Redesigning a nanobody against an anti-sigma factor antagonist

The starting design is a 119-residue nanobody that sits against a helix and nearby loops of an anti-sigma factor antagonist from candidate phyla bacteria. All structures and binding effects here are model predictions, not experimental findings.

The target sequence is MSTQLSIAFGESPDPAVKVVTLTGEMDEISLETLKNQMDPVLNDSAIKAVIFDLQNLSFINSKGIGYLVAVHTHLAKDHRKLLLARAQEAVMDVISLVGLTSIIPHFESPEKAFQGAL

The starting nanobody is QVQLQESGGGLVQAGGSLRLSCAASGITISDSDNAWYRQTPGKQRERIAIIFKDGTIHYVDSVKGRFTISRDDAKNTMYLQMNSLIPEDTAVYYCNLIRWRNGSWETFWGRGTQVTVSS

Computed backbone of the complex, before any changes:
């Protein structure tokens, strides 16, 4: 079974805040592409916050969670933020079970996440 | 159609005060985030103050303590009180409304009002 992840880079009202929409499944197979596409964003010091919009993310496993923690840790070194928005029930269940929301805030909408990024 | 109309700009001596207003029509300002930007010639517009829908406020460091953003929902009008003005505050000031709708950001701009601070 092919594991597919589509990554769309969007704008927010502030160029220092990037919205990244993840569609599909986030696991060890799909993560290589995500890491490669995220590297320029994470290494651009003008970007102070990243919002992962998870509305269309149907699945995440422990490798996906590990990546979220790695992105958070990388950004936090320079006082930059990773924020999550709109996780579906199945993804939210995994995120909640591992306690991720205690270190990476989750919001009901990209609008609320944008406010949290400032 | 959304229209934003700034007023209150003008010439003022350094140390003085001005109050800018932004009257909105075609959109309810309490349903949006409301911001003030300014622009000097040759530079990009800079967001200097924002009041979010829930009332939370942010300022850039260069205006903190001197400028106050506020809004009057009954008049559908946003304000910027500018105190202790310095010549570096000389710019065109724009009001801006931001709304998340149908999966994307909608952004609305006024025409701008000139503020000139003389030494």
């Amino acid at each position: 079974m092919s594991t597919q992840l589509s990554i769309a880079f969007g704008e927010s009202p502030d160029p220092a805040v990037k919205v990244v929409t993840l569609t599909g499944e986030m696991d060890e197979i799909s993560l290589e592409t995500l890491k490669n596409q995220m590297d320029p964003v994470l290494n651009d010091s003008a970007i102070k916050a990243v919002i992962f919009d998870l509305q269309n993310l149907s699945f995440i496993n422990s490798k996906g969670i590990g990546y979220l923690v790695a992105v958070h840790t990388h950004l936090a070194k320079d006082h930059r933020k990773l924020l999550l928005a709109r996780a579906q029930e199945a993804v939210m269940d995994v995120i909640s079970l591992v306690g991720l929301t205690s270190i990476i805030p989750h919001f009901e909408s990209p609008e609320k996440a944008f406010q949290g990024a400032l | 159609q959304v229209q934003l109309q700034e007023s209150g700009g003008g010439l003022v001596q350094a140390g003085g005060s001005l109050r800018l207003s932004c009257a909105a029509s075609g959109i309810t300002i309490s349903d949006s985030d409301n911001a003030w930007y300014r622009q000097t010639p040759g530079k990009q517009r800079e967001r200097i103050a924002i009041i979010f829908k829930d009332g939370t406020i942010h300022y850039v460091d260069s205006v903190k303590g001197r400028f106050t953003i506020s809004r009057d929902d009954a008049k559908n009008t946003m304000y910027l009180q500018m105190n202790s003005l310095i010549p570096e505050d000389t710019a065109v000031y724009y009001c801006n409304l931001i709304r998340w709708r149908n999966g994307s950001w909608e952004t609305f701009w006024g025409r701008g009002t000139q503020v000139t601070v003389s030494s």

Both chains are numbered sequentially, without an antibody numbering scheme. From the binder's CDR3, Ile98, Trp100 and Trp105 cover target Ser12, Pro13, Pro110, Glu111 and Phe114. In CDR2, Phe52 lies against target Phe114, Gln115 and Leu118, Lys53 pairs with Glu111, and Asp54 and His58 hydrogen-bond to Gln115 and the Leu118 backbone, respectively. Framework Arg47 forms a salt bridge with target Asp14, while CDR1's Asp33 sits near the similarly charged Glu111.

Mutations are always in the binder. Each variant is built on and compared with the reference, the best design so far.

Is Glu106→Ser predicted to harm or help the complex? It helps, and this variant becomes the reference. Neither side chain at this CDR3 position touches the target consistently. Binder Asp54 gains a salt bridge with target Lys112, so any benefit is probably indirect.

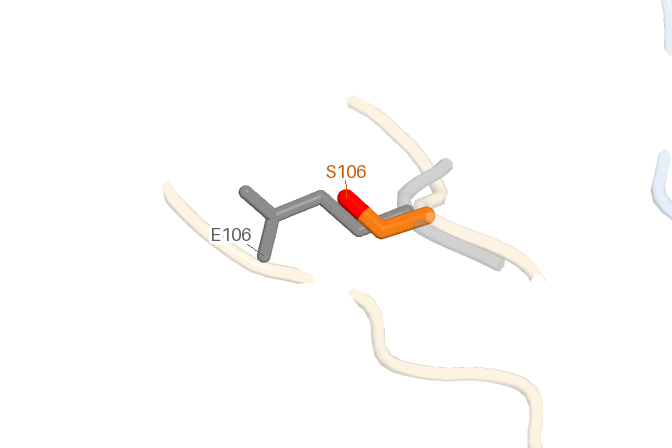
Glu106→Ser has no target residue near enough to draw; close-ups show old side chains gray, new ones orange and target residues blue. Each close-up shows one of several predicted models, with close polar atoms joined by dashes; only those that persist from model to model count as bonds in the text.

Does a variant with Asp54→Phe, Ile98→Ser and Thr107→Pro retain, exceed or fall short of the reference's predicted binding? It roughly retains it, so the reference stays. Phe54 gives up aspartate's bonds to target Lys112 and Gln115, and positions 98 and 107 leave Pro13. The pose shifts, however, bringing binder Trp100 onto target Ser12, Pro13 and Val19, which may offset the losses.

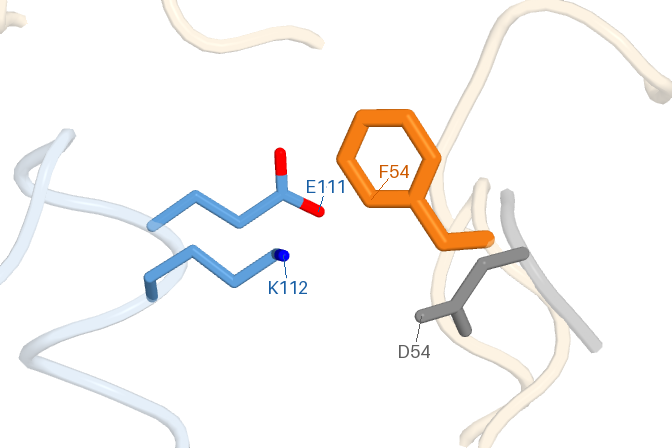
Asp54→Phe with target Glu111 and Lys112, the old binder laid onto the new pose.

What are Asp33→Arg and Phe52→Leu likely to do to binding? Likely diminish it. Arg33 replaces charge repulsion with a salt bridge to target Glu111 and also bonds to Gln115. But Leu52 keeps only Leu118 of the ring's partners, and binder Asp54 loses its bonds. The lost packing may outweigh the better charge match.

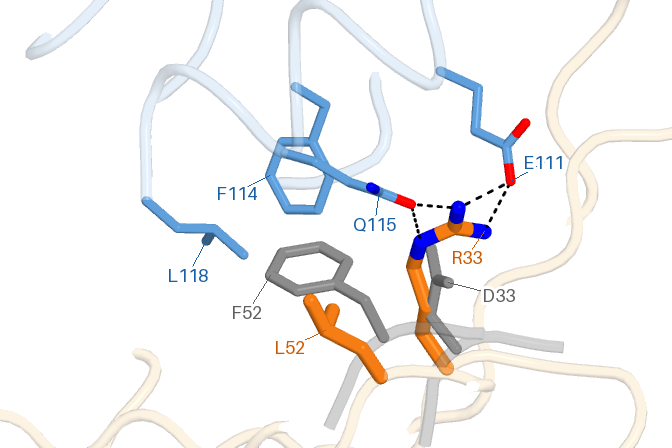
Phe52→Leu and Asp33→Arg with target Glu111, Phe114, Gln115 and Leu118.

Does Asp33→Leu harm or help the modelled complex? It harms it. Leucine removes the negative charge near target Glu111 and meets Phe114, while binder His58 stops packing against Leu118. Removing the repulsion is apparently not enough, perhaps because leucine offers the glutamate no polar partner.

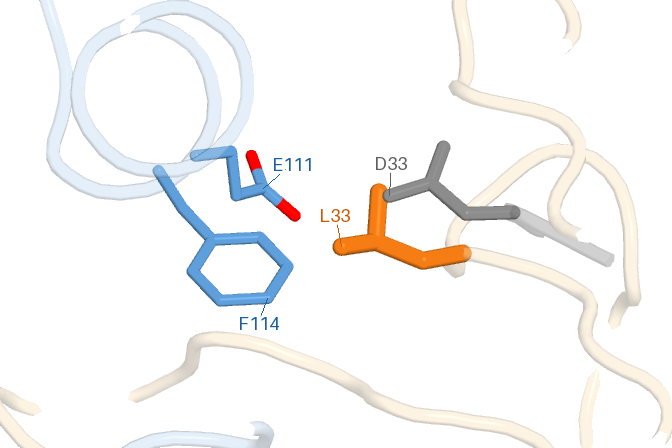
Asp33→Leu with target Glu111 and Phe114.

How does predicted binding with Asp54→Trp, Thr56→Ala and His58→Gln compare with the reference's? It falls far short, and no reliable pose emerges. These CDR2 residues had supplied polar bonds to target Lys112, Gln115 and the Leu118 backbone. Disturbing them together may be too much, but no single mutation can be blamed.

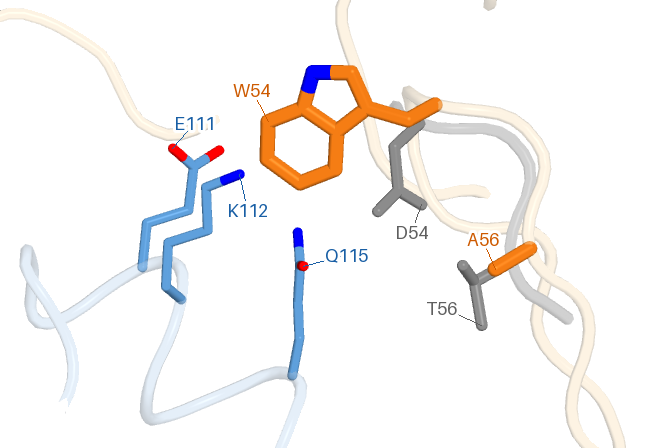
Asp54→Trp and Thr56→Ala with target Glu111, Lys112 and Gln115.

What are Asp54→Tyr and Ile98→Phe likely to do to binding? Likely diminish it greatly, with the binder's placement left uncertain. Asp54 had bonded to target Lys112 and Gln115, and Ile98 had rested on Pro13. An earlier variant tolerated a ring at 54 alongside a small residue at 98, so crowding at 98 is one possible cause.

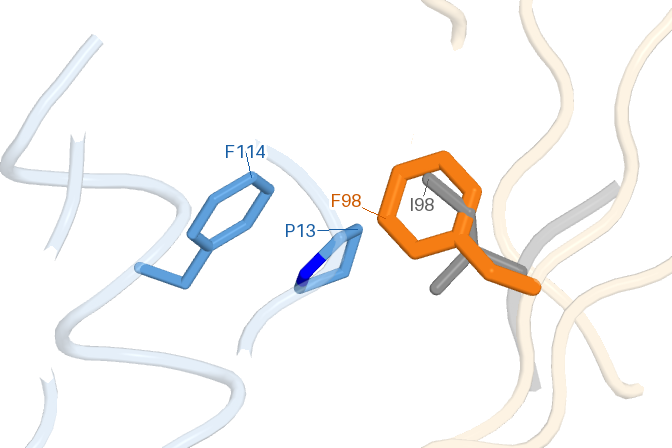
Ile98→Phe with target Pro13 and Phe114.

Are Ile50→Asn, Asp54→Leu and His58→Gly predicted to be harmful or helpful? Very harmful, and the complex cannot be modelled with confidence. Ile50 and His58 both lay against target Leu118. A polar amide and a glycine would cover that leucine poorly, and Leu54 cannot reproduce aspartate's polar bonds.

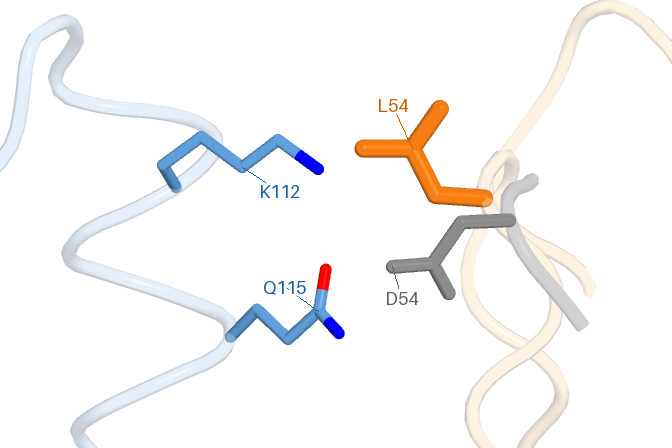
Asp54→Leu with target Lys112 and Gln115, the variant laid onto the earlier pose.

Does Asp33→Lys retain, exceed or fall short of the reference's computed binding? It retains it, without displacing the reference. Lysine turns the repulsion from target Glu111 into a salt bridge and touches Phe114. Meanwhile binder Asp54 loses its bridge to Lys112, so one ion pair may simply replace another.

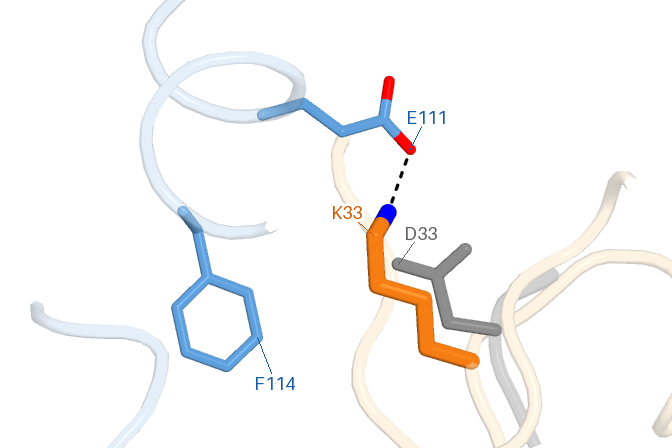
Asp33→Lys with target Glu111 and Phe114.

What are Asp33→Arg, Lys53→Phe and Thr56→Tyr likely to do to binding? Likely weaken it severely; no dependable pose results. Lys53 had paired with target Glu111, and Thr56 had bonded to Gln115. Arginine could in principle take over the salt bridge, but two large rings may not suit this polar face of the helix.

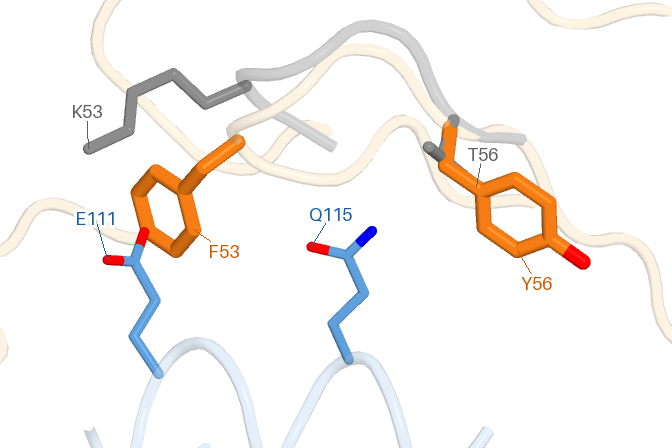
Lys53→Phe and Thr56→Tyr with target Glu111 and Gln115, the variant laid onto the earlier pose.

Is Ile50→Leu harmful or helpful in the model? Harmful. This CDR2 side chain trades its contact with target Leu118 for one with Phe114. The two residues are equal in size, but isoleucine branches closer to the backbone, a shape that may better reach Leu118.

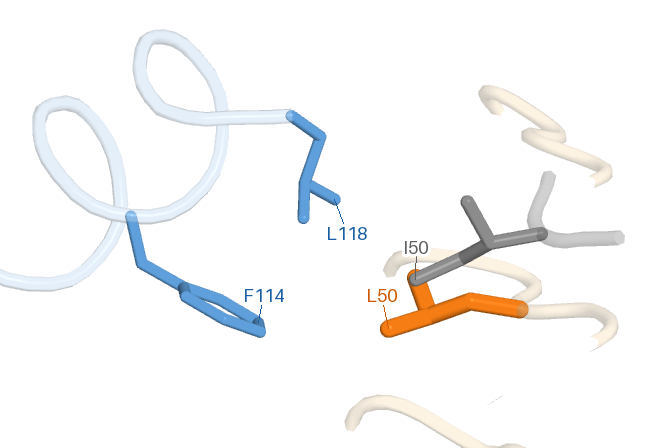
Ile50→Leu with target Phe114 and Leu118.

Where do Asp33→His and Ile50→Thr leave predicted binding relative to the reference? Above it, and both are carried forward. His33 packs against target Glu111 and hydrogen-bonds to it where aspartate was repelled. Thr50, branched like isoleucine, still meets Leu118. Framework Tyr37 and Gln44 gain contact with target Asp14 and Pro15, although the Asp54 salt bridge goes. Histidine is a plausible contributor, but its effect is not isolated.

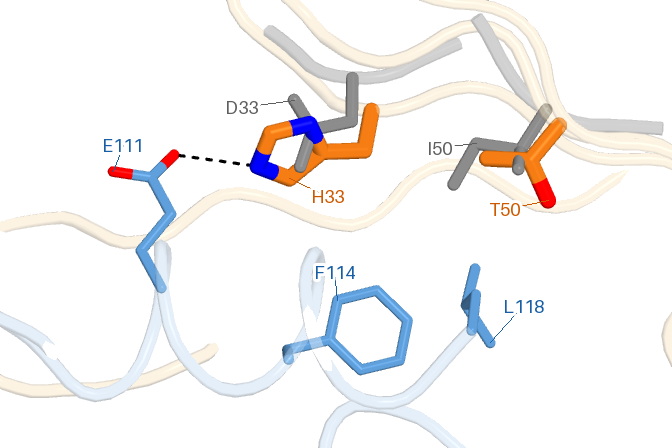
Asp33→His and Ile50→Thr with target Glu111, Phe114 and Leu118.

What is Phe52→Ile likely to do to binding? Likely diminish it sharply, leaving no trustworthy pose. The ring had spanned target Phe114, Gln115 and Leu118. Together with the earlier Leu52 variant, this single mutation suggests that a smaller aliphatic side chain cannot replace that broad, flat surface.

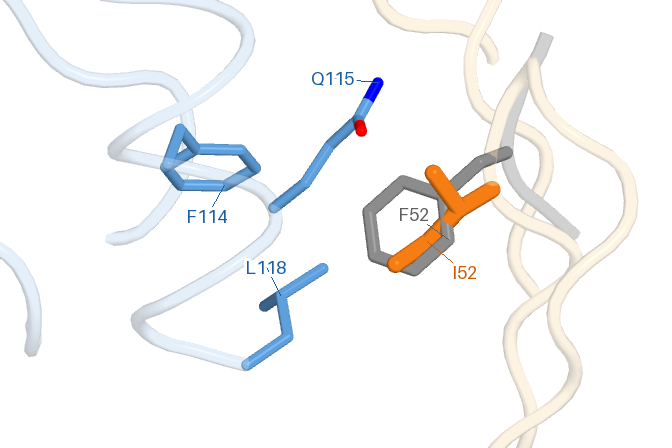
Phe52→Ile with target Phe114, Gln115 and Leu118.

Is His58→Lys expected to harm or help the complex? It helps, giving a new reference. Histidine was by now only packing against target Leu118, whereas lysine hydrogen-bonds to its backbone. A flexible, positive donor may suit this end of the target chain, enough to outweigh the nearby positive charge of target Lys81 and some packing lost elsewhere.

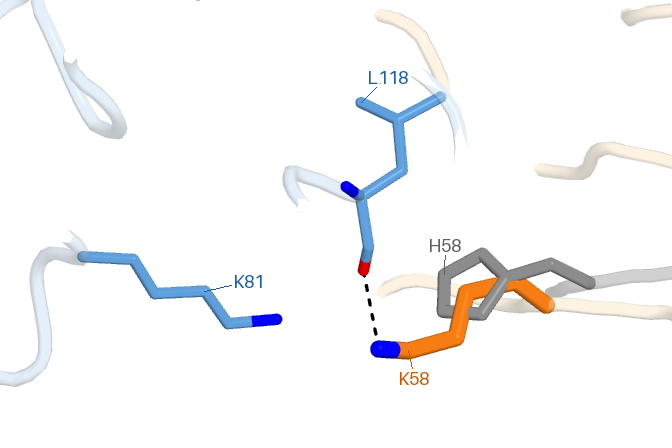
His58→Lys with target Lys81 and Leu118.

Does Lys58→Tyr retain, exceed or fall short of the reference's predicted binding? It falls short. Tyrosine avoids the repulsion from target Lys81 and lies against Leu118, but the backbone hydrogen bond disappears, as does one from the backbone of binder Trp105 to target Glu11. Bonding seems worth more at 58 than packing alone.

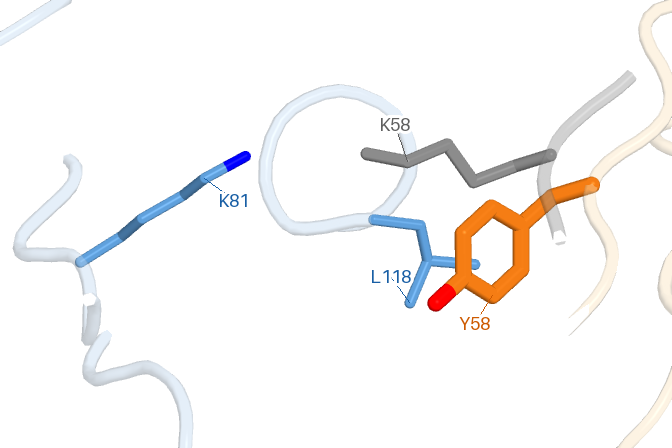
Lys58→Tyr with target Lys81 and Leu118.

What is Thr56→Ile likely to do to binding? Likely next to nothing, and it is not kept. In this reference Thr56 only grazes target Gln115, and isoleucine does the same, so there is probably little to gain or lose.

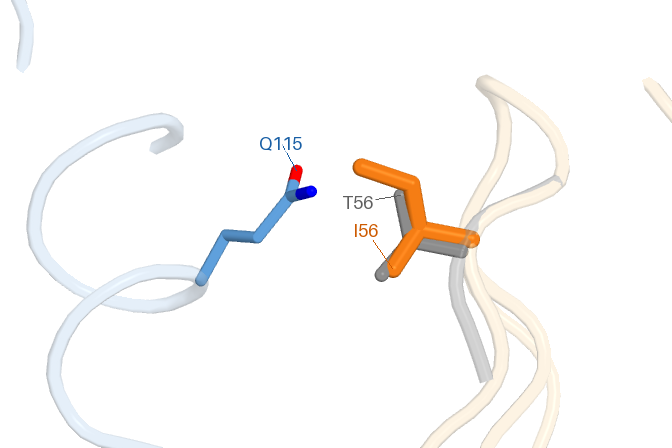
Thr56→Ile with target Gln115.

Are Lys53→Arg and Thr56→Val predicted to harm or help? Neither; they are roughly neutral, and the reference stands. Arginine preserves the salt bridge to target Glu111, and valine, like threonine, just brushes Gln115. Either positive side chain appears to serve at 53.

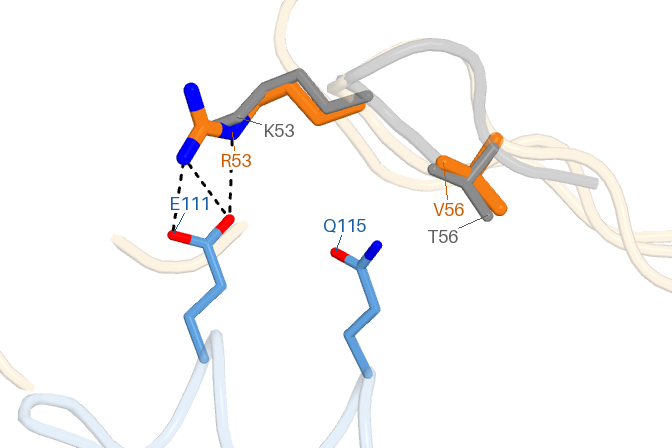
Lys53→Arg and Thr56→Val with target Glu111 and Gln115.

How does modelled binding with Thr50→Ile, Trp100→Tyr and Trp105→Phe compare with the reference's? It exceeds it, and all three are kept. Thr50 had drifted to the edge of target Leu118, whereas the restored isoleucine packs against both it and Phe114. Tyr100 keeps tryptophan's contacts with Pro110 and Glu111. Phe105 lacks the backbone bond to Glu11 but adds Val19 and Pro110 to its partners. Smaller rings may seat more snugly, though the credit cannot be divided.

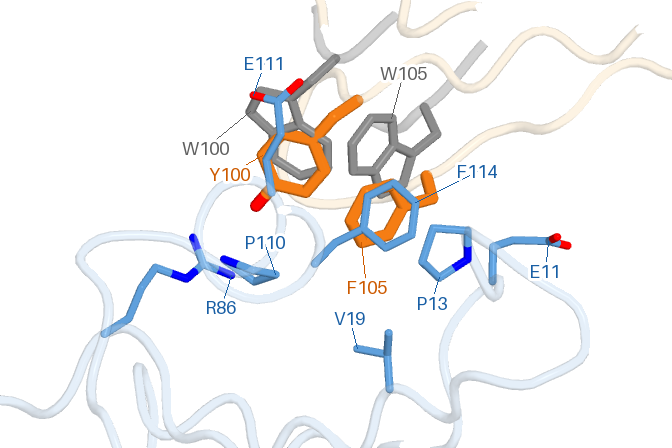
Trp105→Phe and Trp100→Tyr with target Glu11, Pro13, Val19, Arg86, Pro110, Glu111 and Phe114.

What are Tyr100→His and Phe105→Tyr likely to do to binding? Likely diminish it greatly. His100 loses target Pro110. Tyr105 hydrogen-bonds to the Pro110 backbone but stops packing against Glu11, Val19, Pro110 and Glu111, and binder Ile50 loses its contacts too. More polar rings seem poorly suited to this largely nonpolar patch.

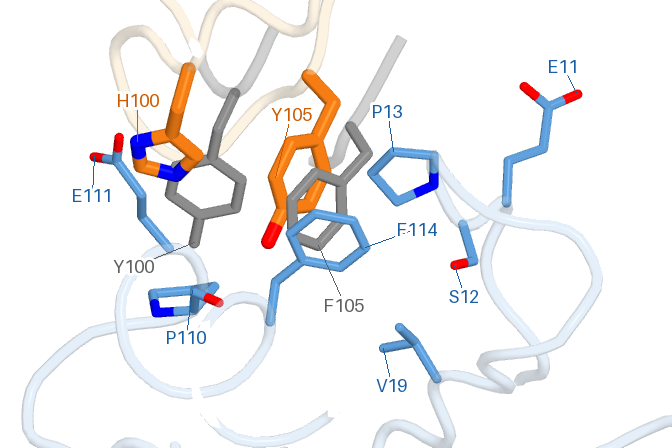
Phe105→Tyr and Tyr100→His with target Glu11, Ser12, Pro13, Val19, Pro110, Glu111 and Phe114.

Are Tyr100→Asp, Gly103→Asn and Thr107→Tyr harmful or helpful in the prediction? Very harmful, with no credible pose. Aspartate would remove a ring from target Pro110 and put negative charge beside Glu111. Gly103 had skimmed target Arg86 and Thr107 had rested on Pro13, so added bulk at either could also contribute.

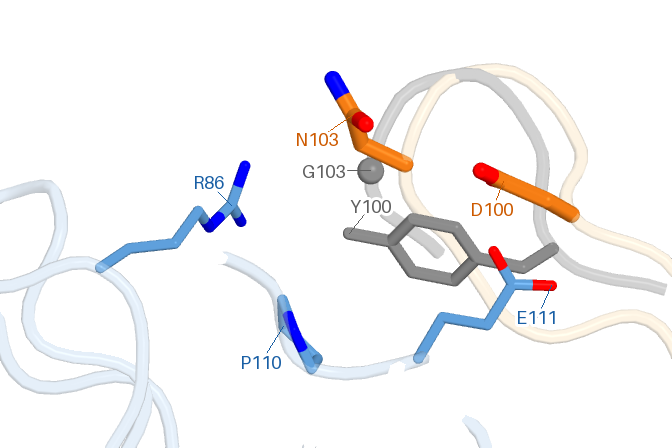
Tyr100→Asp and Gly103→Asn with target Arg86, Pro110 and Glu111, the variant laid onto the earlier pose.

The best design overall carries Asp33→His, His58→Lys, Trp100→Tyr, Trp105→Phe and Glu106→Ser, with position 50 back to isoleucine. It is predicted to bind far better than the start, through a confidently modelled interface.

Its sequence is QVQLQESGGGLVQAGGSLRLSCAASGITISDSHNAWYRQTPGKQRERIAIIFKDGTIKYVDSVKGRFTISRDDAKNTMYLQMNSLIPEDTAVYYCNLIRYRNGSFSTFWGRGTQVTVSS

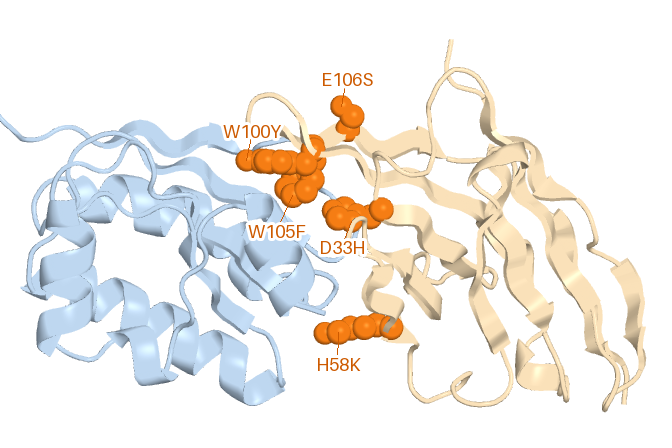
The whole final complex, target pale blue and binder pale orange, with side chains that differ from the start as orange spheres.

Against this target, the predictions favor close packing on two neighboring patches. Binder Phe52 and Ile50 cover target Phe114 and Leu118. Phe105 lies among target Pro13, Val19, Pro110 and Phe114, flanked by Tyr100 on Pro110 and by Ile98 and Thr107 on Pro13.

Around these, they favor polar partners: histidine at 33 and lysine or arginine at 53 for target Glu111, and lysine at 58 for the Leu118 backbone. Binder Asp54 bonds to target Gln115, while framework Arg47 and Tyr37 hold Asp14, though neither framework residue was varied. Serine is preferred to glutamate at 106, and position 56 accepts threonine, valine or isoleucine.

The predictions argue against leucine at 33 or 50, aliphatic replacements at 52 and tyrosine at 58. Less certainly, since the mutations came in groups, they discourage more polar residues at 100 and 105 and removing several of CDR2's polar contacts at once.